# Redesigning a minibinder for a DUF3016 domain-containing protein

The target is a DUF3016 domain-containing protein from Oxalobacteraceae.

Target sequence: MKKEIRRLLLAGAVLLASNGAWAQAASNTEVRYDKPEQFMDVSFDQHKREEVLTELTRHFEKLGATLPAGQQLKIVVKDIDLAGRENPALRTANDIRVMTGGADWPRISLSYVLEQDGKVIGSADAQLSDMAYLTHMNRYASGERLRYEKRMIDEWFAKAFNIPLSRLNRSS

Starting binder: MTVEEWLEEEAKEEGYDSLEELLSLAKNGDSEALASLNKIRNEFLSIVKIQPPEEAKLHKRFMKAVFRKYGYEEYLKKYPEFQ

Predicted structure:
């Protein structure tokens, strides 16, 4: 609760039916996934893959909301390799991943464009990787979905946009 | 980030130039530095409380190693959560 003015980022149209507490436009962050069926390791199941992408999009939108007023962030995700490995013996509804700490660390390849009032002020390609994902401080609870990927993305975002990591984690 | 990097960031958030400065002042009896350190300790414990047990144990070990590096491991010995 420190340093927050307000959390005004939500998609107002989505919640028009919910009572007018919403003043919200769409998120200042747009996320696209380039050929997600070709990503290195997300899920062999299309439905589970879509759930992962939805969760990651929400996370990028949450982070993007911390940017200064008037900024828009446009992200293209080009590859995802989630932490751990799927259990091939449980190939139907089970999406439990086994974390060994071997060659199973999370990786995400993306590019982004940062705009201020409609003008590009930055862009880059980024290769996110966390070989030490089991040893880094991780504020996400043991039951949080994608907690290792979320932590990795938080750290990247903090560095890329010069925002203290503590500010990104204010709602933890 | 590592536990040491996290501690560095928390020390700077509390207004110190570095983790080393904070720990040195606290070790020498500066009451404001000790209050800041107590606050950081409580935040660390709130984080590890909700983590998987094996990660929590590892982070506490790293916390002790960092305090040993800066010559102030006795601070943590007062608290059962680190024993």
């Amino acid at each position: 609760m420190k340093k927050e003015i307000r959390r005004l980022l939500l998609a107002g149209a989505v919640l028009l039916a919910s009572n007018g507490a919403w003043a919200q436009a769409a998120s200042n962050t747009e996320v696209r996934y380039d050929k997600p069926e070709q990503f290195m390791d997300v899920s062999f199941d299309q439905h589970k893959r879509e759930e992962v992408l939805t969760e990651l999009t929400r996370h990028f939108e949450k982070l993007g909301a911390t940017l200064p007023a008037g900024q828009q962030l446009k992200i293209v995700v080009k590859d995802i390799d989630l932490a751990g490995r799927e259990n091939p013996a449980l190939r139907t509804a089970n999406d439990i991943r086994v974390m060994t700490g071997g060659a199973d660390w999370p990786r995400i390849s993306l590019s982004y464009v940062l705009e201020q009032d409609g003008k590009v002020i930055g862009s880059a390609d980024a290769q996110l990787s966390d070989m030490a994902y089991l040893t880094h401080m991780n504020r996400y609870a043991s039951g949080e979905r994608l907690r290792y990927e979320k932590r990795m993305i938080d750290e990247w975002f903090a560095k890329a946009f010069n925002i203290p990591l503590s500010r990104l984690n204010r709602s933890s | 980030m590592t536990v040491e990097e996290w501690l560095e960031e928390e020390a700077k958030e509390e207004g110190y130039d570095s983790l080393e400065e904070l720990l040195s002042l606290a070790k020498n009896g500066d009451s404001e530095a000790l209050a800041s350190l107590n606050k950081i300790r409580n935040e660390f414990l709130s984080i590890v409380k909700i983590q998987p047990p094996e990660e929590a144990k590892l982070h506490k070990r790293f916390m002790k190693a960092v305090f040993r590096k800066y010559g102030y491991e006795e601070y943590l010995k007062k608290y059962p959560e680190f024993q």

All structures and binding effects described here are computed predictions, not experimental findings.

## Helix 1 and the junction of helices 3 and 4

How does E9D/E13K rate against the starting binder, which serves as the first template? In the binder's helix 1, Glu9 grazes the target's Leu165 and Ser166, and Glu13 hydrogen-bonds to Ser166.

Neutral, most likely, so the template stays. Asp9 has no steady contact, Lys13 only brushes Ser166, and the binder's Met1 leaves the target's Leu165. This edge of the interface appears to contribute little.

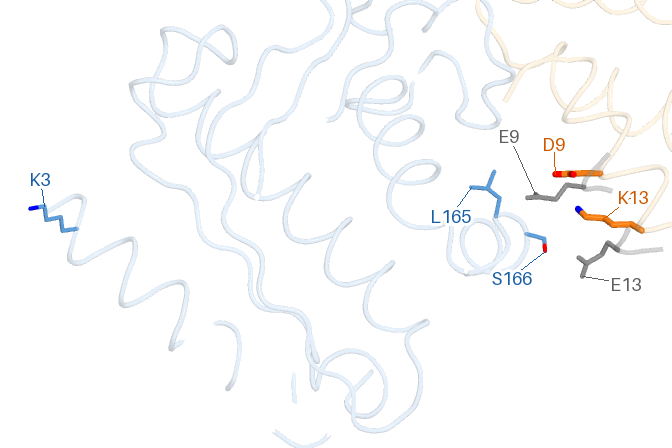
E9D and E13K near the target's Leu165 and Ser166, with old side chains in gray, new ones in orange and target residues in blue. Throughout, dashed lines are the polar contacts of just the one model drawn; the description keeps to bonds found in a majority of the models.

In which direction does K12I/Q51N push binding? The binder's Lys12, in helix 1, has no steady target contact, while Gln51, in the loop after helix 3, hydrogen-bonds to the backbone of the target's Asn138.

Upward, by prediction, and this candidate becomes the template. Ile12 also stays clear of the target, Asn51 keeps the backbone bond, and the binder's Glu13 loses its bond to Ser166. The shorter amide may hold the loop more snugly, but the contacts do not explain the gain.

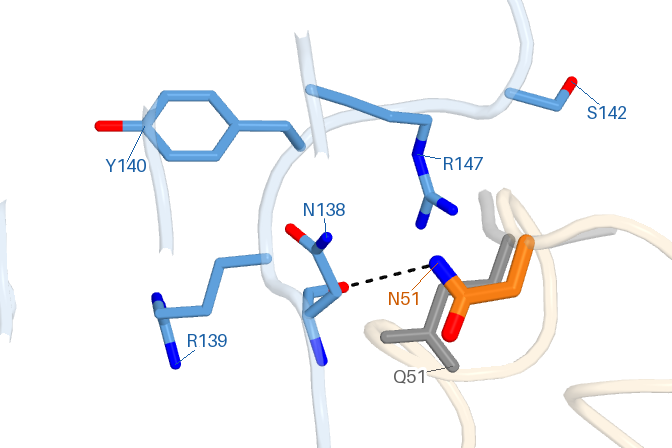
Q51N beside the target's Asn138, Arg139 and Tyr140.

Is binding increased, decreased or unchanged by I50V/P52E? At the end of helix 3, the binder's Ile50 rests on the target's Ala141 and forms a backbone-to-backbone hydrogen bond with Ser142. Pro52, in the loop, also lies against Ser142.

Greatly decreased, in the prediction, with no reliable bound arrangement. Losing proline's rigid ring may loosen the loop, though valine could share the blame.

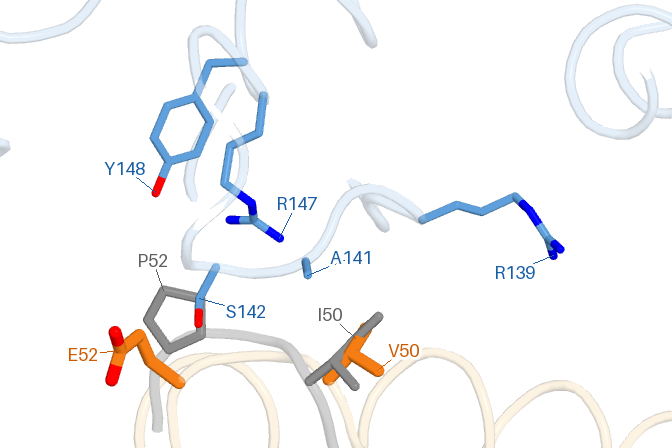
I50V and P52E near the target's Ala141, Ser142 and Arg147.

Would T2S/I50K be a gain or a loss? The binder's Thr2, near its N-terminus, skims the target's His136 and Met137, and Ile50 meets Ala141 and Ser142.

Neither is predicted, and the template is kept. Ser2 skims the same residues, while Lys50 preserves both the Ala141 packing and the Ser142 bond. A backbone bond needs no particular side chain, and lysine's hydrocarbon stem can probably stand in for isoleucine.

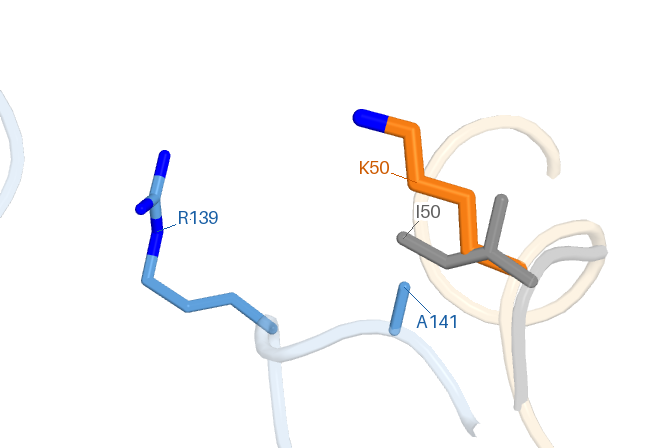
I50K beside the target's Arg139 and Ala141.

Does I47M/N51E make this a weaker binder? Ile47, in the binder's helix 3, sits against the target's Met137 and Arg139, and Asn51 bonds to the Asn138 backbone.

Yes, a much weaker one is predicted. Met47 retains only Met137, Glu51 makes just glancing contacts, and the binder's Glu43 loses its salt bridge to Arg139. Glutamate lacks asparagine's hydrogen-bond donor, and methionine may support Arg139 less well than branched isoleucine.

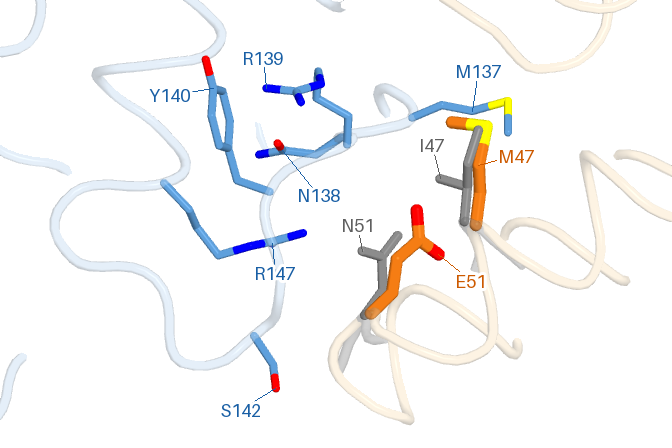
I47M and N51E along the target's Met137, Asn138 and Arg139.

How does E43Q/P52D rate as a modification? The binder's Glu43, in helix 3, forms a salt bridge with the target's Arg139, and Pro52 lies against Ser142.

Very harmful, most likely. Neutral Gln43 loses the bridge and merely brushes the target's Arg170, while Asp52 makes a backbone hydrogen bond to Ser142. In the binder's helix 4, Glu55 loses its bond to the target's Tyr148, and His59 its bonds to the Thr135 and His136 backbone. A looser loop may have shifted that helix.

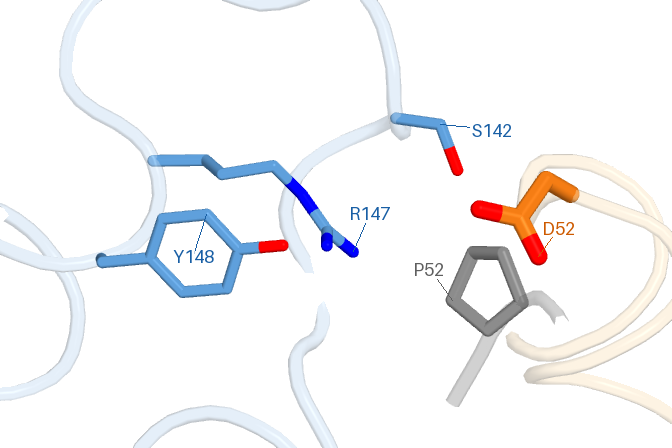
P52D near the target's Ser142, Arg147 and Tyr148.

## Helix 4 and its neighbors

Which way does E13M/E55M move binding? The binder's Glu13 now only grazes the target's Ser166. Glu55, in helix 4, forms a salt bridge with the target's Arg147 and both hydrogen-bonds to and leans on Tyr148.

Sharply downward, the prediction says, and no dependable complex emerges. Methionine cannot replace a carboxylate's polar bonds. Since position 13 has already tolerated lysine, E55M is the likelier cause.

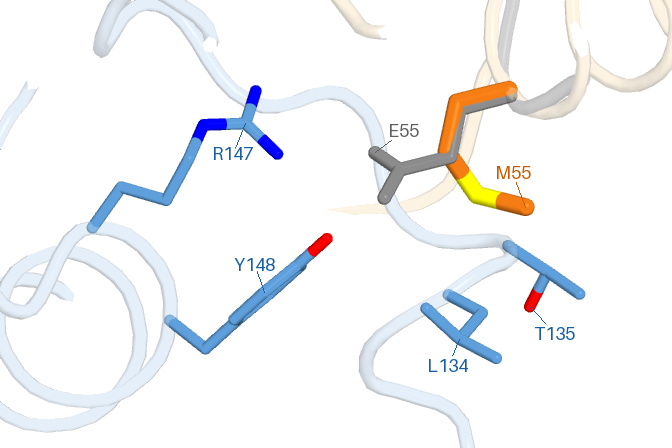
E55M laid onto the earlier design's pose, near the target's Arg147 and Tyr148.

Does E43D/N51W increase binding, decrease it or leave it unchanged? The binder's Glu43 pairs with the target's Arg139, and Asn51 bonds to the Asn138 backbone.

It greatly decreases predicted binding, leaving the binder's placement uncertain. Aspartate keeps the charge but may not reach Arg139, and tryptophan may crowd a site that suits a small amide.

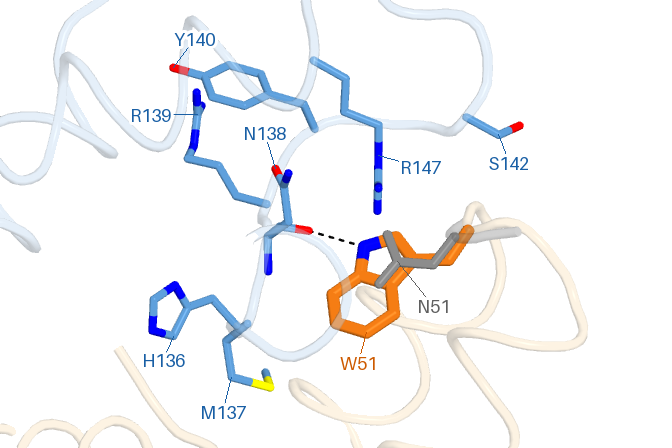
N51W among the target's Asn138, Tyr140, Ser142 and Arg147.

Is I50Y/E55W a gain or a loss? The binder's Ile50 contacts the target's Ala141 and Ser142, while Glu55 holds Arg147 and Tyr148.

A large predicted loss, without a trustworthy bound structure. Tryptophan removes the charge facing Arg147 and adds bulk, which could be enough to account for it. Tyrosine's own effect cannot be separated.

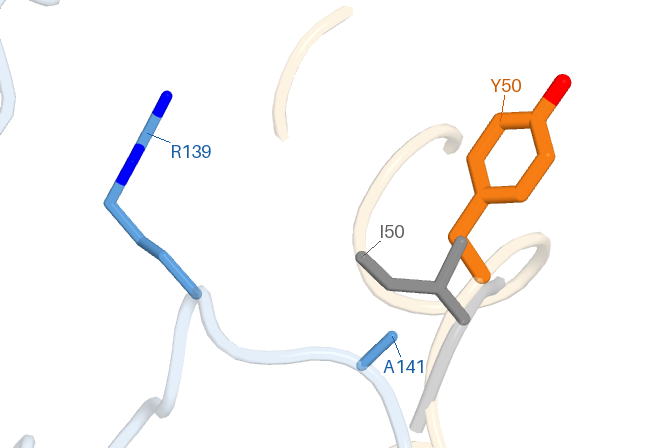
I50Y laid onto the earlier design's pose, beside the target's Arg139 and Ala141.

Is the binder any weaker with E55T/L58H? Both positions lie in its helix 4, where Glu55 engages the target's Arg147 and Tyr148 and Leu58 rests on Thr135.

Yes, it is predicted to be weaker. Thr55 bonds instead to the backbone of the target's Leu134, and His58 stays on Thr135. The binder's Glu10 and Ile50 pick up the target's Arg139, by a salt bridge and by packing respectively, while its Glu5 comes near the like-charged Glu155. The binder seems to settle differently without recovering what Glu55 supplied.

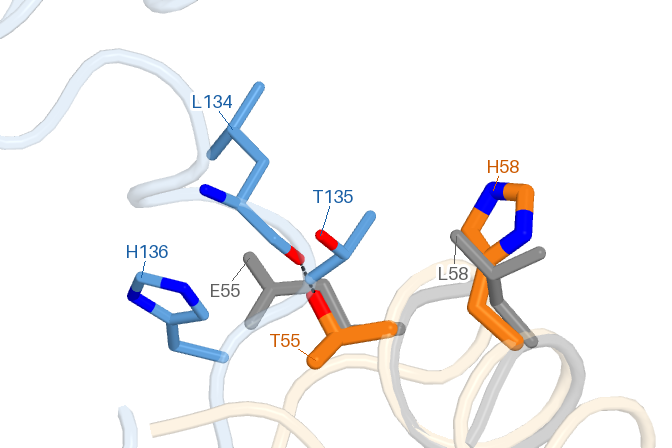
E55T and L58H near the target's Leu134, Thr135 and His136, with the old binder laid onto the new pose.

## The N-terminus and the surroundings of the target's Met137

How should M1K/E55A be rated? The backbone of the binder's Met1 hydrogen-bonds to the target's Met137 backbone and to Glu155, and the residue nestles against Leu165. The binder's Glu55 holds Arg147 and Tyr148.

Very harmful, most likely, with no convincing complex. Alanine is too short and nonpolar to replace Glu55, though the new charge at position 1 may also contribute.

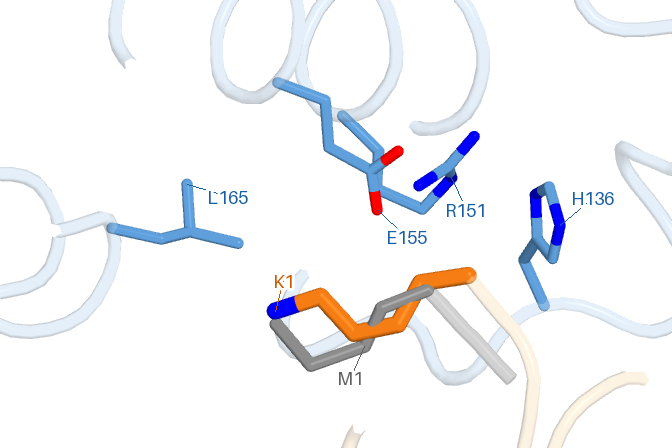
M1K laid onto the earlier design's pose, near the target's His136, Glu155 and Leu165.

In which direction does I47M/E55R take binding? The binder's Ile47 sits against the target's Met137 and Arg139, and Glu55 pairs with Arg147 and Tyr148.

Far downward, by prediction, and no bound arrangement is reliable. Arg55 would put a positive charge opposite Arg147, probably turning attraction into repulsion. I47M has now appeared in two heavy losses, but never alone.

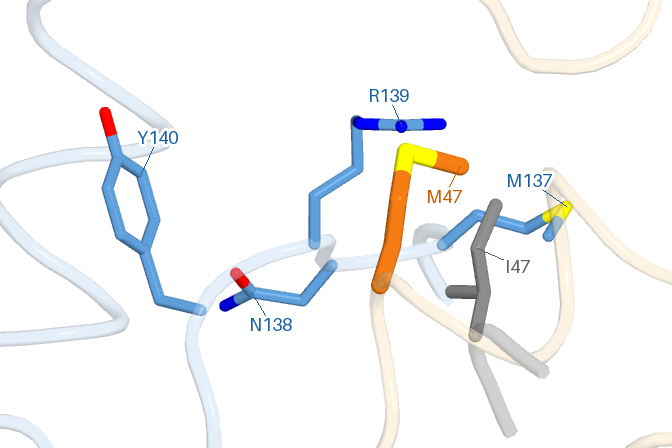
I47M laid onto the earlier design's pose, beside the target's Met137 and Arg139.

Is binding increased, decreased or unchanged with E9L/H59Q? The binder's Glu9 grazes the target's Leu165. His59, in helix 4, bonds to the backbone of the target's Thr135 and His136 and leans on His136.

Increased, in the prediction, making this the new template. Gln59 keeps the His136 backbone bond and settles against Met137. Leu9 has no steady contact, but the binder's Glu13 regains Ser166. A flexible amide may fit this backbone better than a ring, and leucine may steady helix 1.

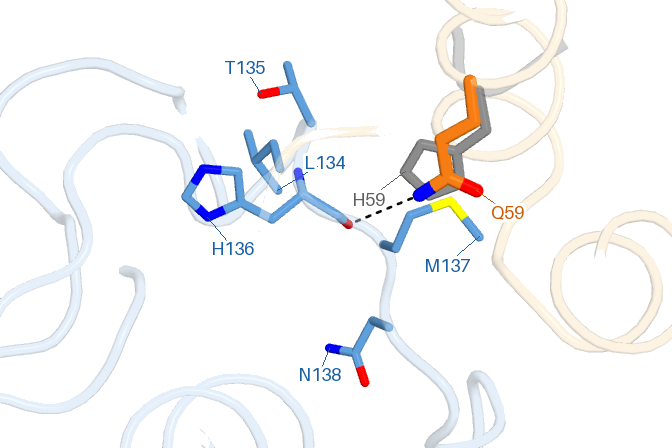
H59Q beside the target's Thr135, His136 and Met137.

Would M1E/W6I bring a gain or a loss? The binder's Met1 makes backbone bonds to the target's Met137 and Glu155, and Trp6, in helix 1, covers Met137.

A heavy loss is predicted, with no credible placement. Glu1 would bring negative charge close to Glu155, and isoleucine offers Met137 much less surface than tryptophan. Either could be responsible.

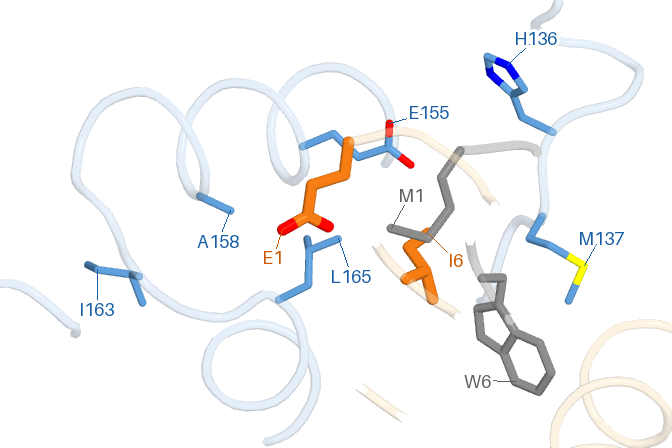
M1E and W6I laid onto the earlier design's pose, near the target's Met137, Glu155 and Leu165.

Does W6M/P52I weaken the binder? Its Trp6 covers the target's Met137, and its Pro52 lies against Ser142.

Yes, predicted binding is far weaker, and the complex is again uncertain. Both new residues are hydrophobic, so the broad aromatic face at position 6, the rigid ring at 52, or both may matter more than hydrophobicity alone.

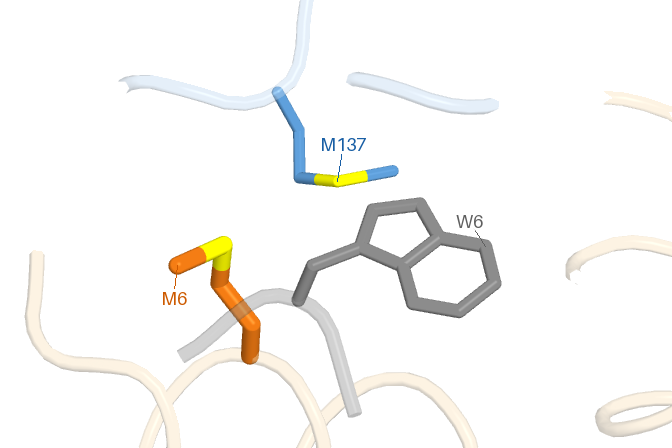
W6M laid onto the earlier design's pose, next to the target's Met137.

## Along the target's loop from Asn138 to Ser142

How does I50M/N51Q rate? The binder's Ile50 meets the target's Ala141 and Ser142, and in this template Asn51 bonds to the backbone of both Asn138 and Tyr140.

Harmful, most likely. Met50 and Gln51 keep those contacts, and Gln51 adds a bond to the target's Arg147, although the binder's Glu13 loses Ser166. The contacts give no clear explanation, but the result fits the earlier hint that asparagine suits position 51 better.

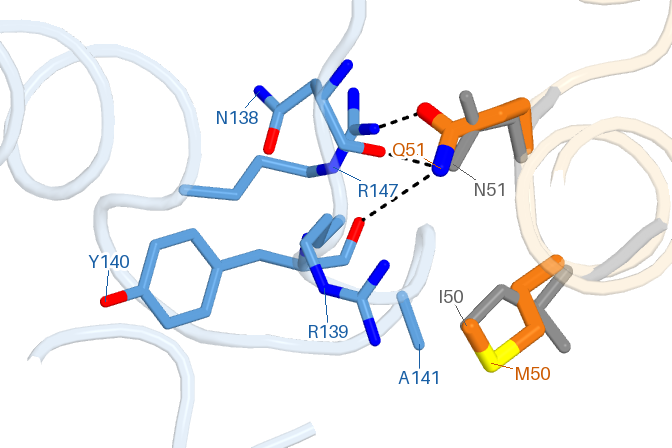
I50M and N51Q near the target's Asn138, Tyr140, Ala141 and Arg147.

Which way does T2N/I50G push binding? The binder's Thr2 skims the target's His136 and Met137, while Ile50 rests on Ala141 and bonds to the Ser142 backbone.

Upward, by prediction, and both changes are kept. Asn2 skims the same residues. Gly50 gives up Ala141 but retains the Ser142 bond, and the binder's Gln59 loses its bond to His136. Glycine may ease the turn out of helix 3, though the contacts alone do not account for the gain.

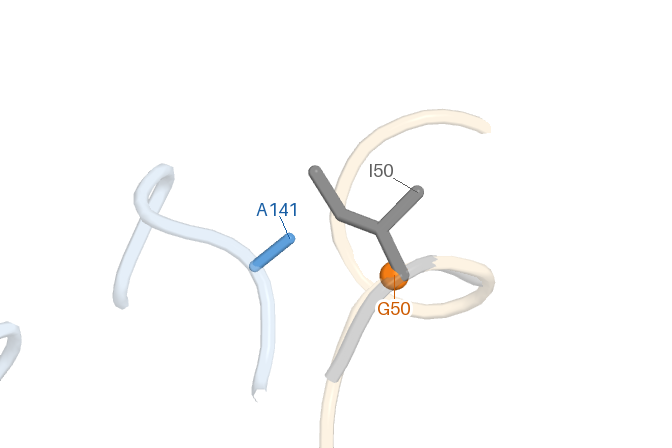
I50G beside the target's Ala141, with the old binder laid onto the new pose.

## What this target wants from a binder

The best design carries T2N/E9L/K12I/I50G/Q51N/H59Q. It is predicted to bind far better than the starting binder, with a confidently modelled interface.

Final binder: MNVEEWLELEAIEEGYDSLEELLSLAKNGDSEALASLNKIRNEFLSIVKGNPPEEAKLQKRFMKAVFRKYGYEEYLKKYPEFQ

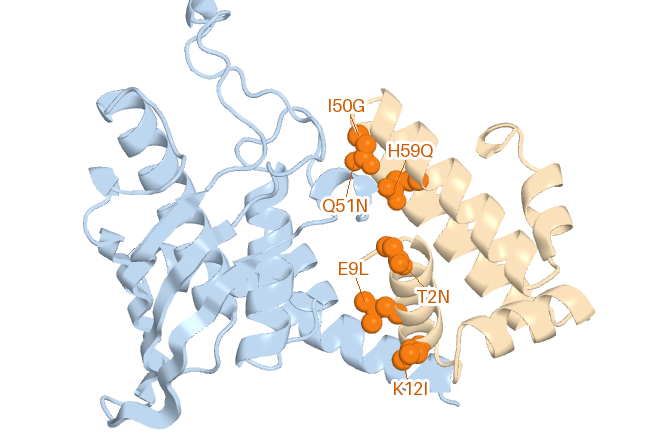
The whole final complex, with the target in pale blue, the binder in pale orange and side chains that differ from the start as orange spheres.

Because changes came in pairs, preferences at single positions are inferences. The predictions favor enclosing the target's Met137 with the binder's hydrophobic Val3, Trp6, Phe44 and Ile47, joined by Gln59. In the final model, Gln59 bonds to the backbone of the target's Thr135, a residue on which the binder's Leu58 and Phe62 rest.

They also favor glutamates at binder positions 43 and 55, facing the target's Arg139 and Arg147. Every candidate that replaces either fares worse. The target's exposed backbone is best met by the binder's Met1 backbone at Met137, the Gly50 backbone at Ser142 and the short Asn51 amide at Asn138, with rigid Pro52 alongside.

Binder positions 2, 9, 12 and 13 appear more forgiving, and position 50 can do without a side chain. The predictions argue against a charged side chain at position 1, a smaller one at 6, methionine at 47, an acidic or bulky residue at 51, and any of the replacements tried for Pro52.